# Reading a nanobody interface, swap by swap

The target is a bacterial thiamine-phosphate synthase 1.

Target sequence: MNLTIYLITDDKYFKDRDLFNTIEQALQGGVTAVQYRFENKTTRQMYEELVKLRELTRKYNADLVVNDRVDLALAVEADGVHIGKDDLPPEVVRKIVGDKMYIGYTANSLEEVKRAQELPVDYIGFGSIYHTSTKENYKLVGVEALKEAVKISQKPIVCIGGIMPYRVPEVVRAGCRNIAVSSGILGFADVKKAAESIKRAYQETLRMLMLMGKV

Starting nanobody binder, numbered sequentially along its chain: EVQLVESGGGLVKPGGSLRLSCAASGFTFSDYDMAWFRQAPGKEREFVSAILSAGLTYYADSVKGRFTISRDNAKNSLYLQMNSLRAEDTAVYYCAALHINAVPTRDQSAWEYWGQGTLVTVSS

Predicted complex (target, then binder):
């Protein structure tokens, strides 16, 4: 499981761009994992795209995660599946997938992070950290809650929501080592350069912490 | 119960090489940053090298170019290849671990779990 730079797809960034060319640019820029998340596609379309995306992510030694669809995740041998509170319960998903893949779970409050410690999930997506236009109905948790979430969680935290290259240092200093990004990469015309900017900000922040001690 | 067990220390002549190992258990190894620290007689414990869970590596200036840190997540093991050894490398070498939900630094107080150490002596 390597979710260091974790790209999340969204329908609105692919209306006039080829999916595979765009994702390949992100992978070339340093994305380590791709979550396939679309709401306006048939199951057959999603399967056909996921077969190709599995090959593409393997070429770059990147993880493939499927949002929601446990059946599609199994069908393409994804590395993981990501679920929220309106999806199949985590216990049911774990029963279906066994040890074959990791399970991510969405938490939108510190209380949900605490409850998720008892669930059979492998990582917790925590957000929204910042204001975002990617999702209209979201709960803003903020960086101070992120600092607390990383302290209380025995499972890796993935920070999500409104993360742009210039915001990466703040979330890394808060203790978050897995950065989920949608608009902060896909919202740019030069997707490769946007991914490189996320990677650079991440690496430079960690380098300063390791060279300068406590920052 | 978390355990870190170092091995591979010993006596070596200046210019020689040693390979240290640290066997980890009791935690999900891939969720942890790993580091080597060392303590020479009468000195403070000092940072040697770190390898983060995602593979990024860092070295103290005194060992850069001579030492190579690596990890094998399938074997739950951390390694330190030490080449061109000098008398000033004589120390007890400690393995350390930190969960990726924390901020790694070169300060020993940042690290959560510690091994018992392995002695490296560089002497003519």
């Amino acid at each position: 499981m390597n979710l260091t730079i974790y790209l999340i797809t969204d329908d609105k960034y692919f209306k006039d761009r080829d999916l595979f060319n765009t994702i390949e640019q992100a992978l070339q820029g340093g994305v380590t994992a791709v979550q396939y998340r679309f709401e306006n596609k048939t199951t057959r379309q999603m399967y056909e795209e996921l077969v190709k995306l599995r090959e593409l992510t393997r070429k770059y030694n990147a993880d493939l995660v499927v949002n929601d669809r446990v059946d599609l995740a199994l069908a393409v041998e994804a590395d993981g599946v990501h679920i929220g509170k309106d999806d199949l319960p985590p216990e049911v998903v774990r029963k279906i997938v066994g040890d074959k893949m990791y399970i991510g779970y969405t938490a939108n409050s510190l209380e949900e992070v605490k409850r998720a410690q008892e669930l059979p999930v492998d990582y917790i997506g925590f957000g929204s950290i910042y204001h975002t236009s990617t999702k209209e109905n979201y709960k803003l948790v903020g960086v101070e809650a992120l600092k607390e979430a990383v302290k209380i969680s025995q499972k890796p935290i993935v920070c999500i929501g409104g993360i742009m290259p210039y915001r990466v240092p703040e979330v890394v200093r808060a203790g978050c080592r897995n950065i989920a990004v949608s608009s902060g990469i896909l919202g740019f015309a030069d997707v490769k350069k946007a991914a490189e900017s996320i990677k650079r900000a991440y690496q430079e922040t960690l380098r300063m912490l390791m060279l300068m001690g406590k920052v | 119960e978390v355990q870190l067990v170092e091995s591979g220390g010993g006596l070596v002549k200046p210019g020689g090489s040693l390979r240290l190992s640290c066997a980890a258990s009791g935690f999900t190894f891939s969720d942890y940053d790993m580091a080597w620290f060392r303590q020479a007689p009468g000195k403070e414990r000092e940072f040697v090298s770190a390898i983060l869970s995602a593979g990024l590596t860092y070295y103290a200036d005194s060992v850069k170019g001579r030492f190579t840190i690596s990890r094998d997540n399938a074997k739950n093991s951390l390694y330190l290849q030490m080449n061109s050894l000098r008398a000033e490398d004589t120390a007890v070498y400690y393995c350390a671990a930190l969960h990726i939900n924390a901020v790694p630094t070169r300060d020993q107080s940042a690290w959560e779990y510690w091994g018992q150490g392995t002695l490296v002596t560089v002497s003519s």

Every structure and binding effect described here is computed, not measured.

## 1. What do Tyr58Lys and Asn101Ile do together?

The binder's Tyr58, in CDR2, rests against target Arg207 and Met210. Its Asn101, in CDR3, touches target Val150, Pro156 and Ile157 and hydrogen-bonds to the backbone of Ser153, Lys155 and Ile157.

Predicted binding is greatly reduced from the start, and no reliable pose emerges. Isoleucine's side chain cannot form those hydrogen bonds, a plausible cause, though either swap could contribute.

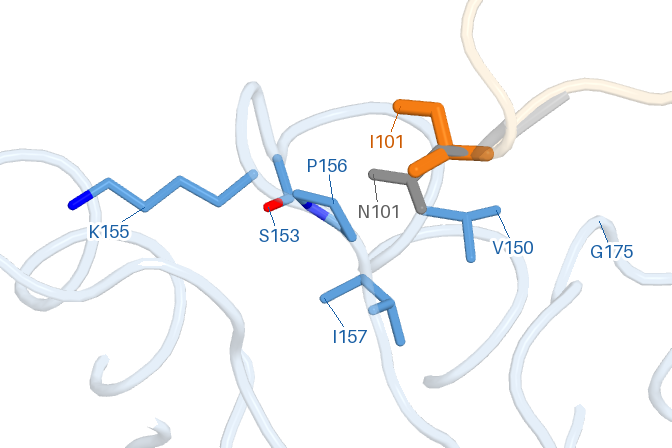
Binder swap Asn101Ile overlaid on the earlier pose, with the old side chain gray, the new one orange, and target residues including Ser153, Lys155 and Ile157 blue. Each close-up shows one of several predicted models, with close polar atoms joined by dashes; the text counts only contacts that most of the models share.

## 2. What about Asn101Phe alone?

This design replaces only the binder's Asn101, putting an aromatic ring where an amide meets the target backbone.

The swap is predicted to weaken binding severely, again without a dependable pose. Phenylalanine likely sacrifices the hydrogen bonds and may also crowd the site. The starting design stays.

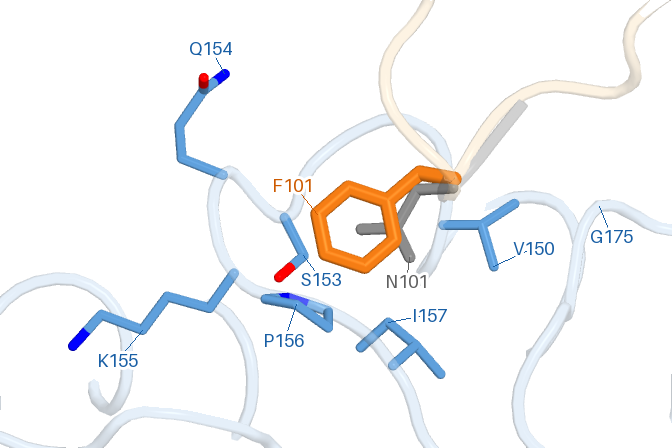
Asn101Phe overlaid on the earlier pose, beside target Val150 and Ser153 through Ile157.

## 3. How do Asp31Asn and Ile100Leu fare?

Binder Asp31, in CDR1, touches target Pro156, while binder Ile100, in CDR3, lies against target Pro156 and Arg177.

Predicted binding is improved, making this the best design so far. Both positions keep their partners, Leu100 adds a backbone hydrogen bond to target Arg177, and binder Leu52 now reaches target Leu206. Removing a charge and moving a side-chain branch may help the loops settle, but neither swap can be credited alone.

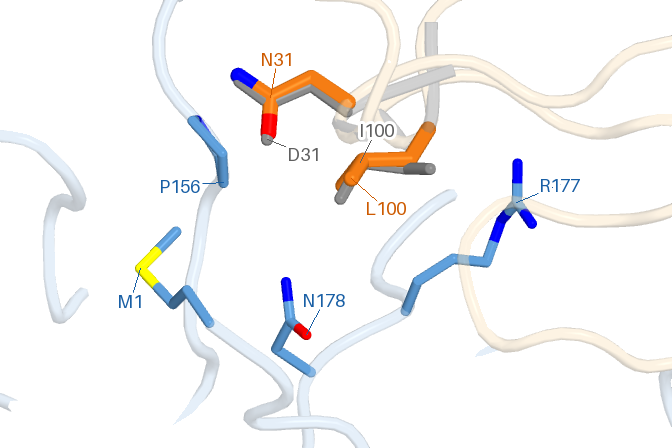
Ile100Leu and Asp31Asn with target Met1, Pro156, Arg177 and Asn178.

## 4. What happens with Tyr58Val and His99Tyr?

The binder's Tyr58 now spans target Leu206, Arg207 and Met210. Its His99, in CDR3, hydrogen-bonds to the backbone of target Gln154.

The pair reduces predicted binding and is dropped. The pose shifts: Val58 meets target Arg207, Met210 and Leu211, and Tyr99 bonds to the backbone of target Met1. Binder Asn31 and Leu100 both lose target Pro156. Shrinking one side chain while enlarging another may tip the binder out of position.

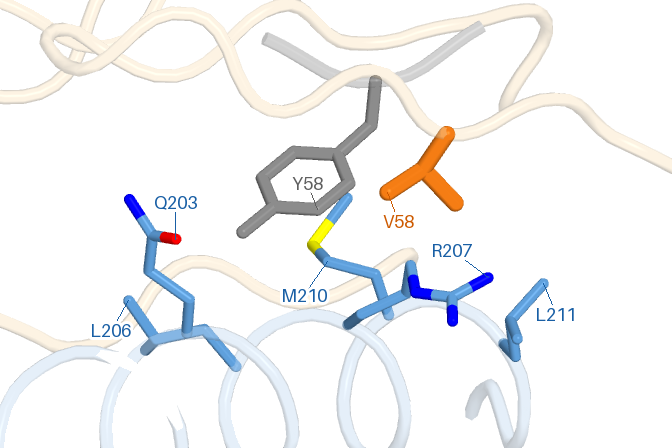
Tyr58Val with target Gln203, Leu206, Arg207, Met210 and Leu211.

## 5. What does Thr105Gly change?

In the best design so far, the CDR3 residue Thr105 only grazes target Leu209 and Met210.

Removing its side chain is predicted to strengthen binding, and the swap is carried forward. Gly105 is just as marginal a contact, but binder Pro104 gains target Leu206, while binder Leu100 loses its backbone bond to target Arg177. Glycine's flexible backbone may let the neighboring proline sit better.

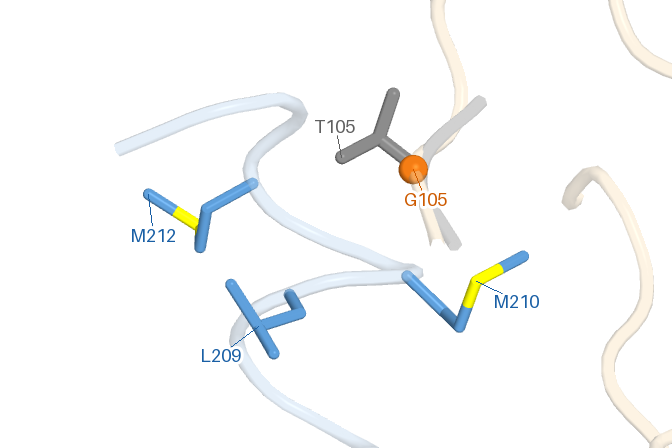
Thr105Gly near target Leu209, Met210 and Met212.

## 6. And Gly105Arg at the same position?

Binder Gly105, which skims target Leu209 and Met210, gives way to a long, positively charged residue.

Predicted binding is reduced, so glycine stays. Arg105 reaches target Gly213 and Val215, and binder Leu100 regains its backbone bond, but binder Pro104 loses target Leu206. As with threonine here, loop shape seems to matter more than what the side chain can touch.

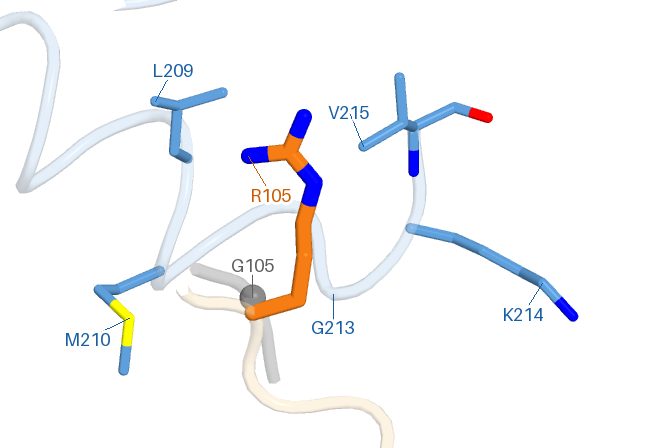
Gly105Arg with target Leu209, Met210 and Gly213 through Val215.

## 7. Where do His99Thr and Leu100His lead?

The binder's His99 touches target Gln154 and bonds to its backbone. Next door, Leu100 leans on target Pro156 and Arg177.

Together the swaps are predicted to weaken binding greatly, and neither is kept. Thr99 has no consistent partner, and binder Asn101 loses target Pro156, although His100 retains leucine's contacts. Threonine may be too short, histidine too polar at position 100, or both.

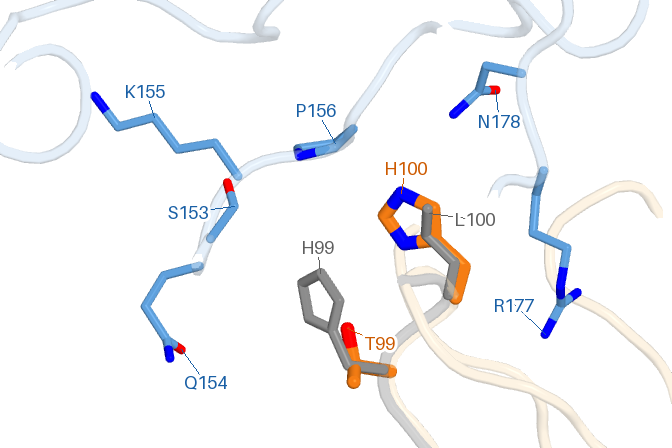
Leu100His and His99Thr with target Gln154, Pro156 and Arg177.

## 8. What is the effect of Val103Pro?

Val103, in the binder's CDR3, makes a hydrophobic contact with target Leu209.

With proline, predicted binding is reduced, and valine is retained. Pro103 merely brushes target Arg173, Gly175, Arg177 and Leu209. Its ring, tied back to the main chain, probably fills this space less well and may constrain the loop.

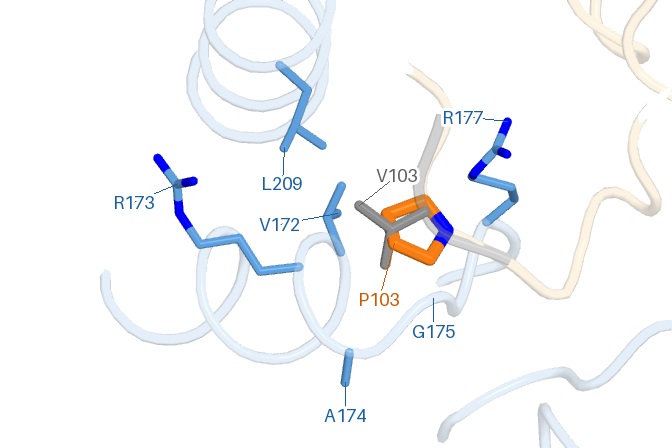
Val103Pro among target Arg173, Gly175, Arg177 and Leu209.

## 9. How does Ala102Ser compare?

The binder's Ala102, also in CDR3, hydrogen-bonds through its backbone to target Arg177. Serine adds a hydroxyl.

Predicted binding is improved, and this becomes the best design so far. Ser102 keeps that bond and adds a backbone-to-backbone hydrogen bond with target Gly175, while binder Val103 gains target Arg173. Because the new bond uses main-chain atoms, the hydroxyl probably helps indirectly, through loop conformation.

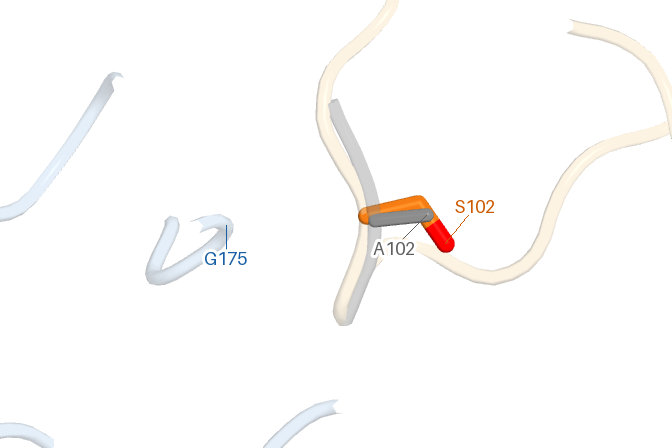
Ala102Ser beside target Gly175.

## 10. What follows from Val103Leu?

Binder Val103 now contacts both Arg173 and Leu209 on the target. Leucine is also hydrophobic but one carbon larger.

This swap sharply reduces predicted binding and is discarded. Leu103 touches target Arg173 and Gly175 but leaves Leu209. Binder Leu52 and Tyr58 lose target Leu206, and binder Asn101 loses target Pro156. A local mismatch in shape appears to disturb the wider interface.

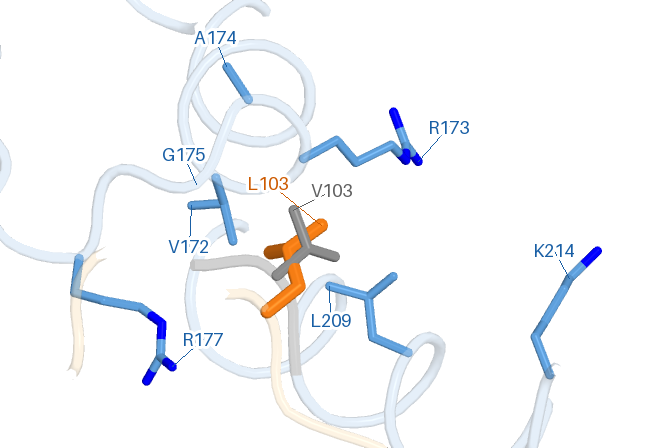
Val103Leu with target Arg173, Gly175 and Leu209.

## 11. What does Leu52Asp do?

Leu52, in the binder's CDR2, sits against Leu206 on a target helix. Aspartate brings a negative charge.

Predicted binding is much reduced, so leucine remains. Asp52 hardly reaches target Leu206, and binder Phe47 and Arg106 no longer rest on target Met210, though new contacts form with target Leu209 and Leu211. Shedding water from a charged group beside a hydrophobic surface is probably costly.

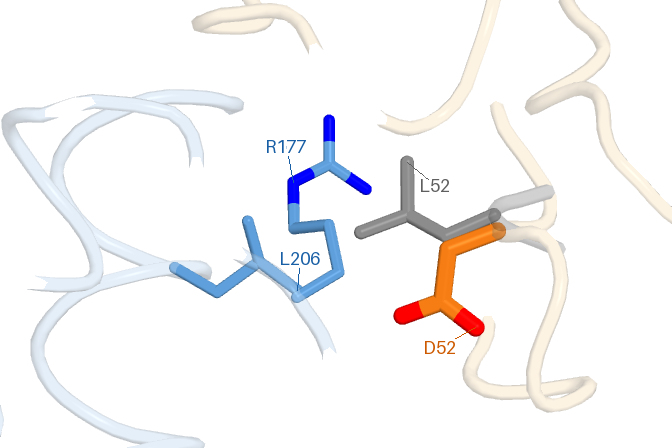
Leu52Asp with target Arg177 and Leu206.

## 12. How do His99Gln and Asn101Ile combine?

Both binder residues hydrogen-bond to the backbone of one target stretch: His99 at Gln154, and Asn101 at Ser153, Lys155 and Ile157.

The combination is predicted to weaken binding drastically and is set aside. No trustworthy pose is available to inspect. Losing the asparagine is the likely cause, as in designs 1 and 2, but glutamine's share is unknown.

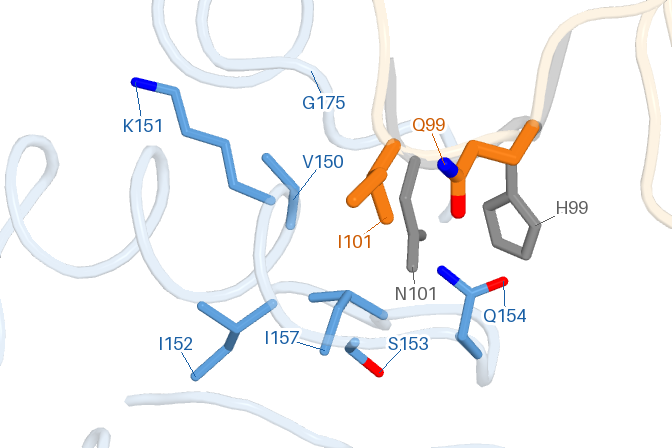
Asn101Ile and His99Gln overlaid on the earlier pose, near target Val150, Ser153, Gln154 and Ile157.

## 13. What comes of Pro104Val?

The binder's CDR3 residue Pro104 nestles against target Arg177, Leu206 and Met210.

Predicted binding is essentially unchanged, and the best design so far keeps proline. Val104 holds target Arg177 and Met210 but not Leu206. Binder Arg106 gains target Gly213, while binder Val103 loses target Arg173. A compact nonpolar side chain may be enough here.

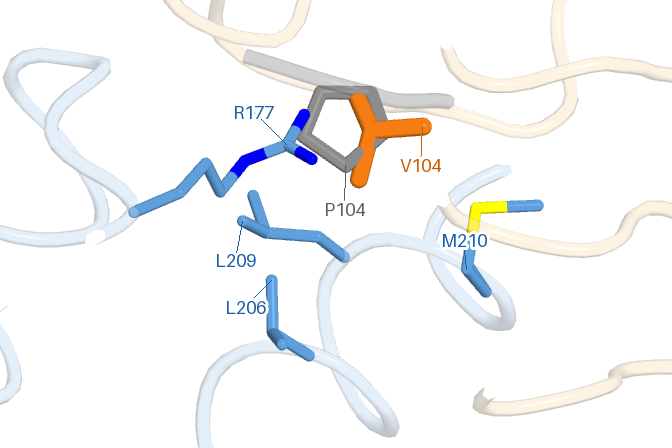
Pro104Val with target Arg177, Leu206, Leu209 and Met210.

## 14. How does Asn101Ser play out?

Serine offers a shorter polar side chain where binder Asn101 bonds to the backbone of target Ser153, Lys155 and Ile157.

Predicted binding is greatly reduced, and asparagine stays. The pose shifts, leaving Ser101 against target Lys151, while binder Thr28 and Asn31 bond to the backbone of target Gln154 and Ser153, respectively. Taken with phenylalanine and isoleucine, this suggests the site needs asparagine's reach and its ability to both donate and accept hydrogen bonds.

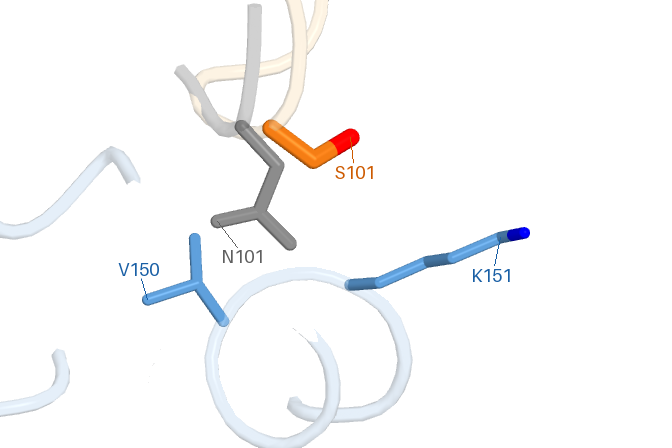
Asn101Ser with target Val150 and Lys151, the old binder overlaid on the new pose.

## 15. What about His99Asn?

This swap replaces only the binder's His99, which lies against target Gln154 and bonds to its backbone.

It is predicted to weaken binding and is not adopted. Asn99 makes only a glancing contact with target Gln154, and binder Val103 loses target Arg173. Asparagine can form hydrogen bonds, but histidine's size and shape seem better suited to placing this one.

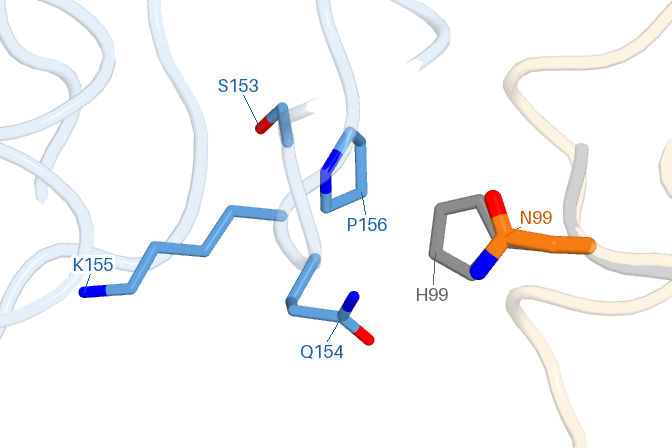
His99Asn beside target Ser153 through Pro156.

## 16. What happens with Val103Thr?

Threonine resembles binder Val103 in shape but replaces a methyl with a hydroxyl, at a position touching target Arg173 and Leu209.

The result is a large reduction in predicted binding, so valine stays. Thr103 keeps only target Leu209, and binder Leu52, Tyr58 and Asn101 lose the same contacts as in design 10. Alongside proline and leucine, this suggests that both valine's shape and its nonpolar character matter.

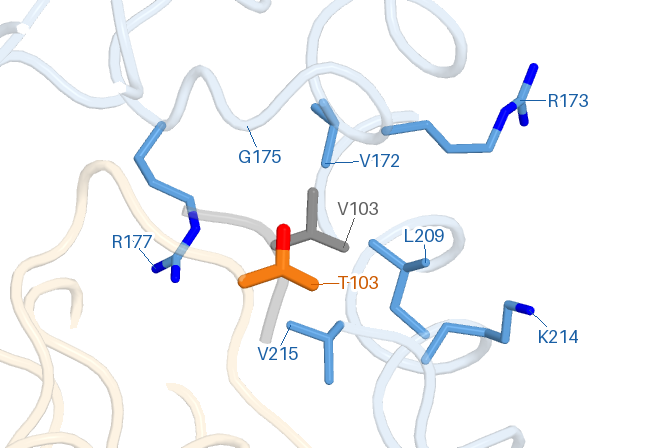
Val103Thr with target Arg173, Gly175, Arg177 and Leu209.

## 17. How does Arg106Tyr fare?

Arg106, in the binder's CDR3, lies against target Met210 and hydrogen-bonds to its backbone.

Tyrosine is predicted to weaken binding substantially and is left out. Tyr106 touches target Met210 and Leu211 and forms a backbone-to-backbone bond with Met210. However, binder Phe47, Tyr58 and Ser102 lose their links to target Met210, Leu206 and Gly175, respectively. Accommodating a rigid ring may displace contacts that flexible arginine leaves intact.

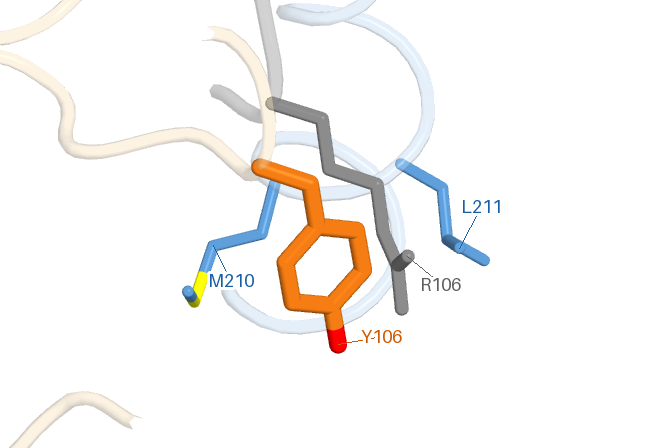
Arg106Tyr with target Met210 and Leu211.

## 18. What does Leu52Tyr change?

An aromatic ring replaces the binder's Leu52 where it meets target Leu206.

Predicted binding is strongly reduced, and leucine is retained. Tyr52 touches target Arg177, Leu206 and Met210 and bonds to Leu206's backbone. Yet binder Ser102, Val103 and Pro104 lose target Gly175, Arg173 and Leu206, respectively. The larger residue seems to gain its contacts at CDR3's expense.

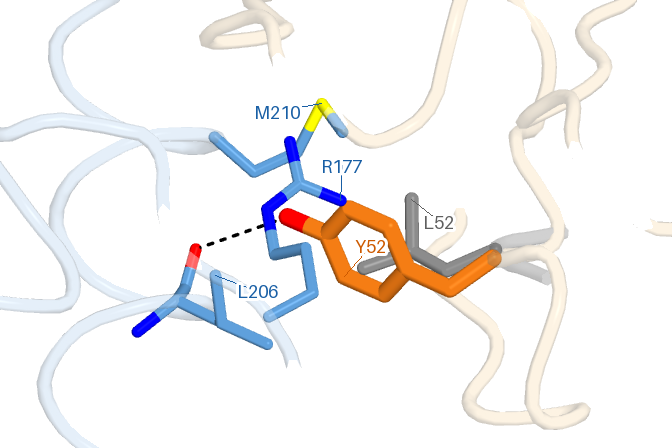
Leu52Tyr with target Arg177, Leu206 and Met210.

## What does this target want from a binder?

Design 9 is the best overall, carrying Asp31Asn, Ile100Leu, Ala102Ser and Thr105Gly. Its interface is modelled with confidence, and its predicted binding is greatly improved over the start.

Final sequence: EVQLVESGGGLVKPGGSLRLSCAASGFTFSNYDMAWFRQAPGKEREFVSAILSAGLTYYADSVKGRFTISRDNAKNSLYLQMNSLRAEDTAVYYCAALHLNSVPGRDQSAWEYWGQGTLVTVSS

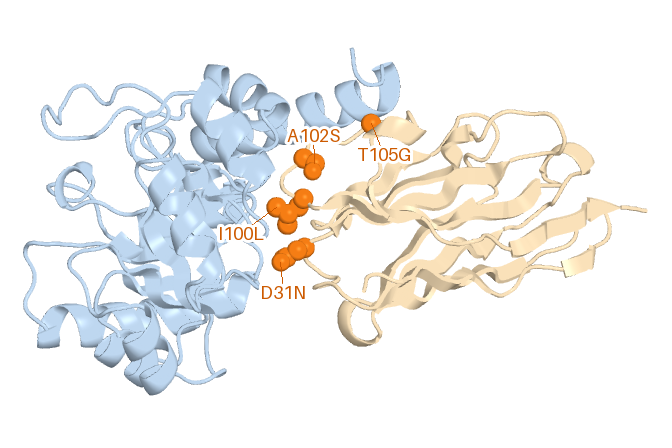
The whole final complex, with the target pale blue, the binder pale orange and side chains that differ from the start as orange spheres.

The predictions favor a CDR3 that hydrogen-bonds to the target's backbone from Ser153 to Ile157. Binder Asn101 is central, with His99 beside it, and every design replacing either fares worse. Along the same binder loop, they favor serine at 102, valine at 103, a compact nonpolar residue such as proline or valine at 104, glycine at 105 and arginine at 106. Binder Leu100 and Asn31 are supported only as a pair.

Against the target helix bearing Leu206 and Met210, the favored binder surface is hydrophobic: a medium-sized Leu52, accompanied by Tyr58 and framework Phe47. Binder Asp33 also forms a salt bridge with target Arg177, and binder Leu56 touches target Gln203. Of these binder positions, only 52 is tested alone.

The predictions argue against a negative charge or a bulky ring at binder position 52, a ring at 106, and even conservative replacements at 103. They also discourage judging a swap by its own contacts, since a side chain can touch more of the target while its neighbors lose their fit.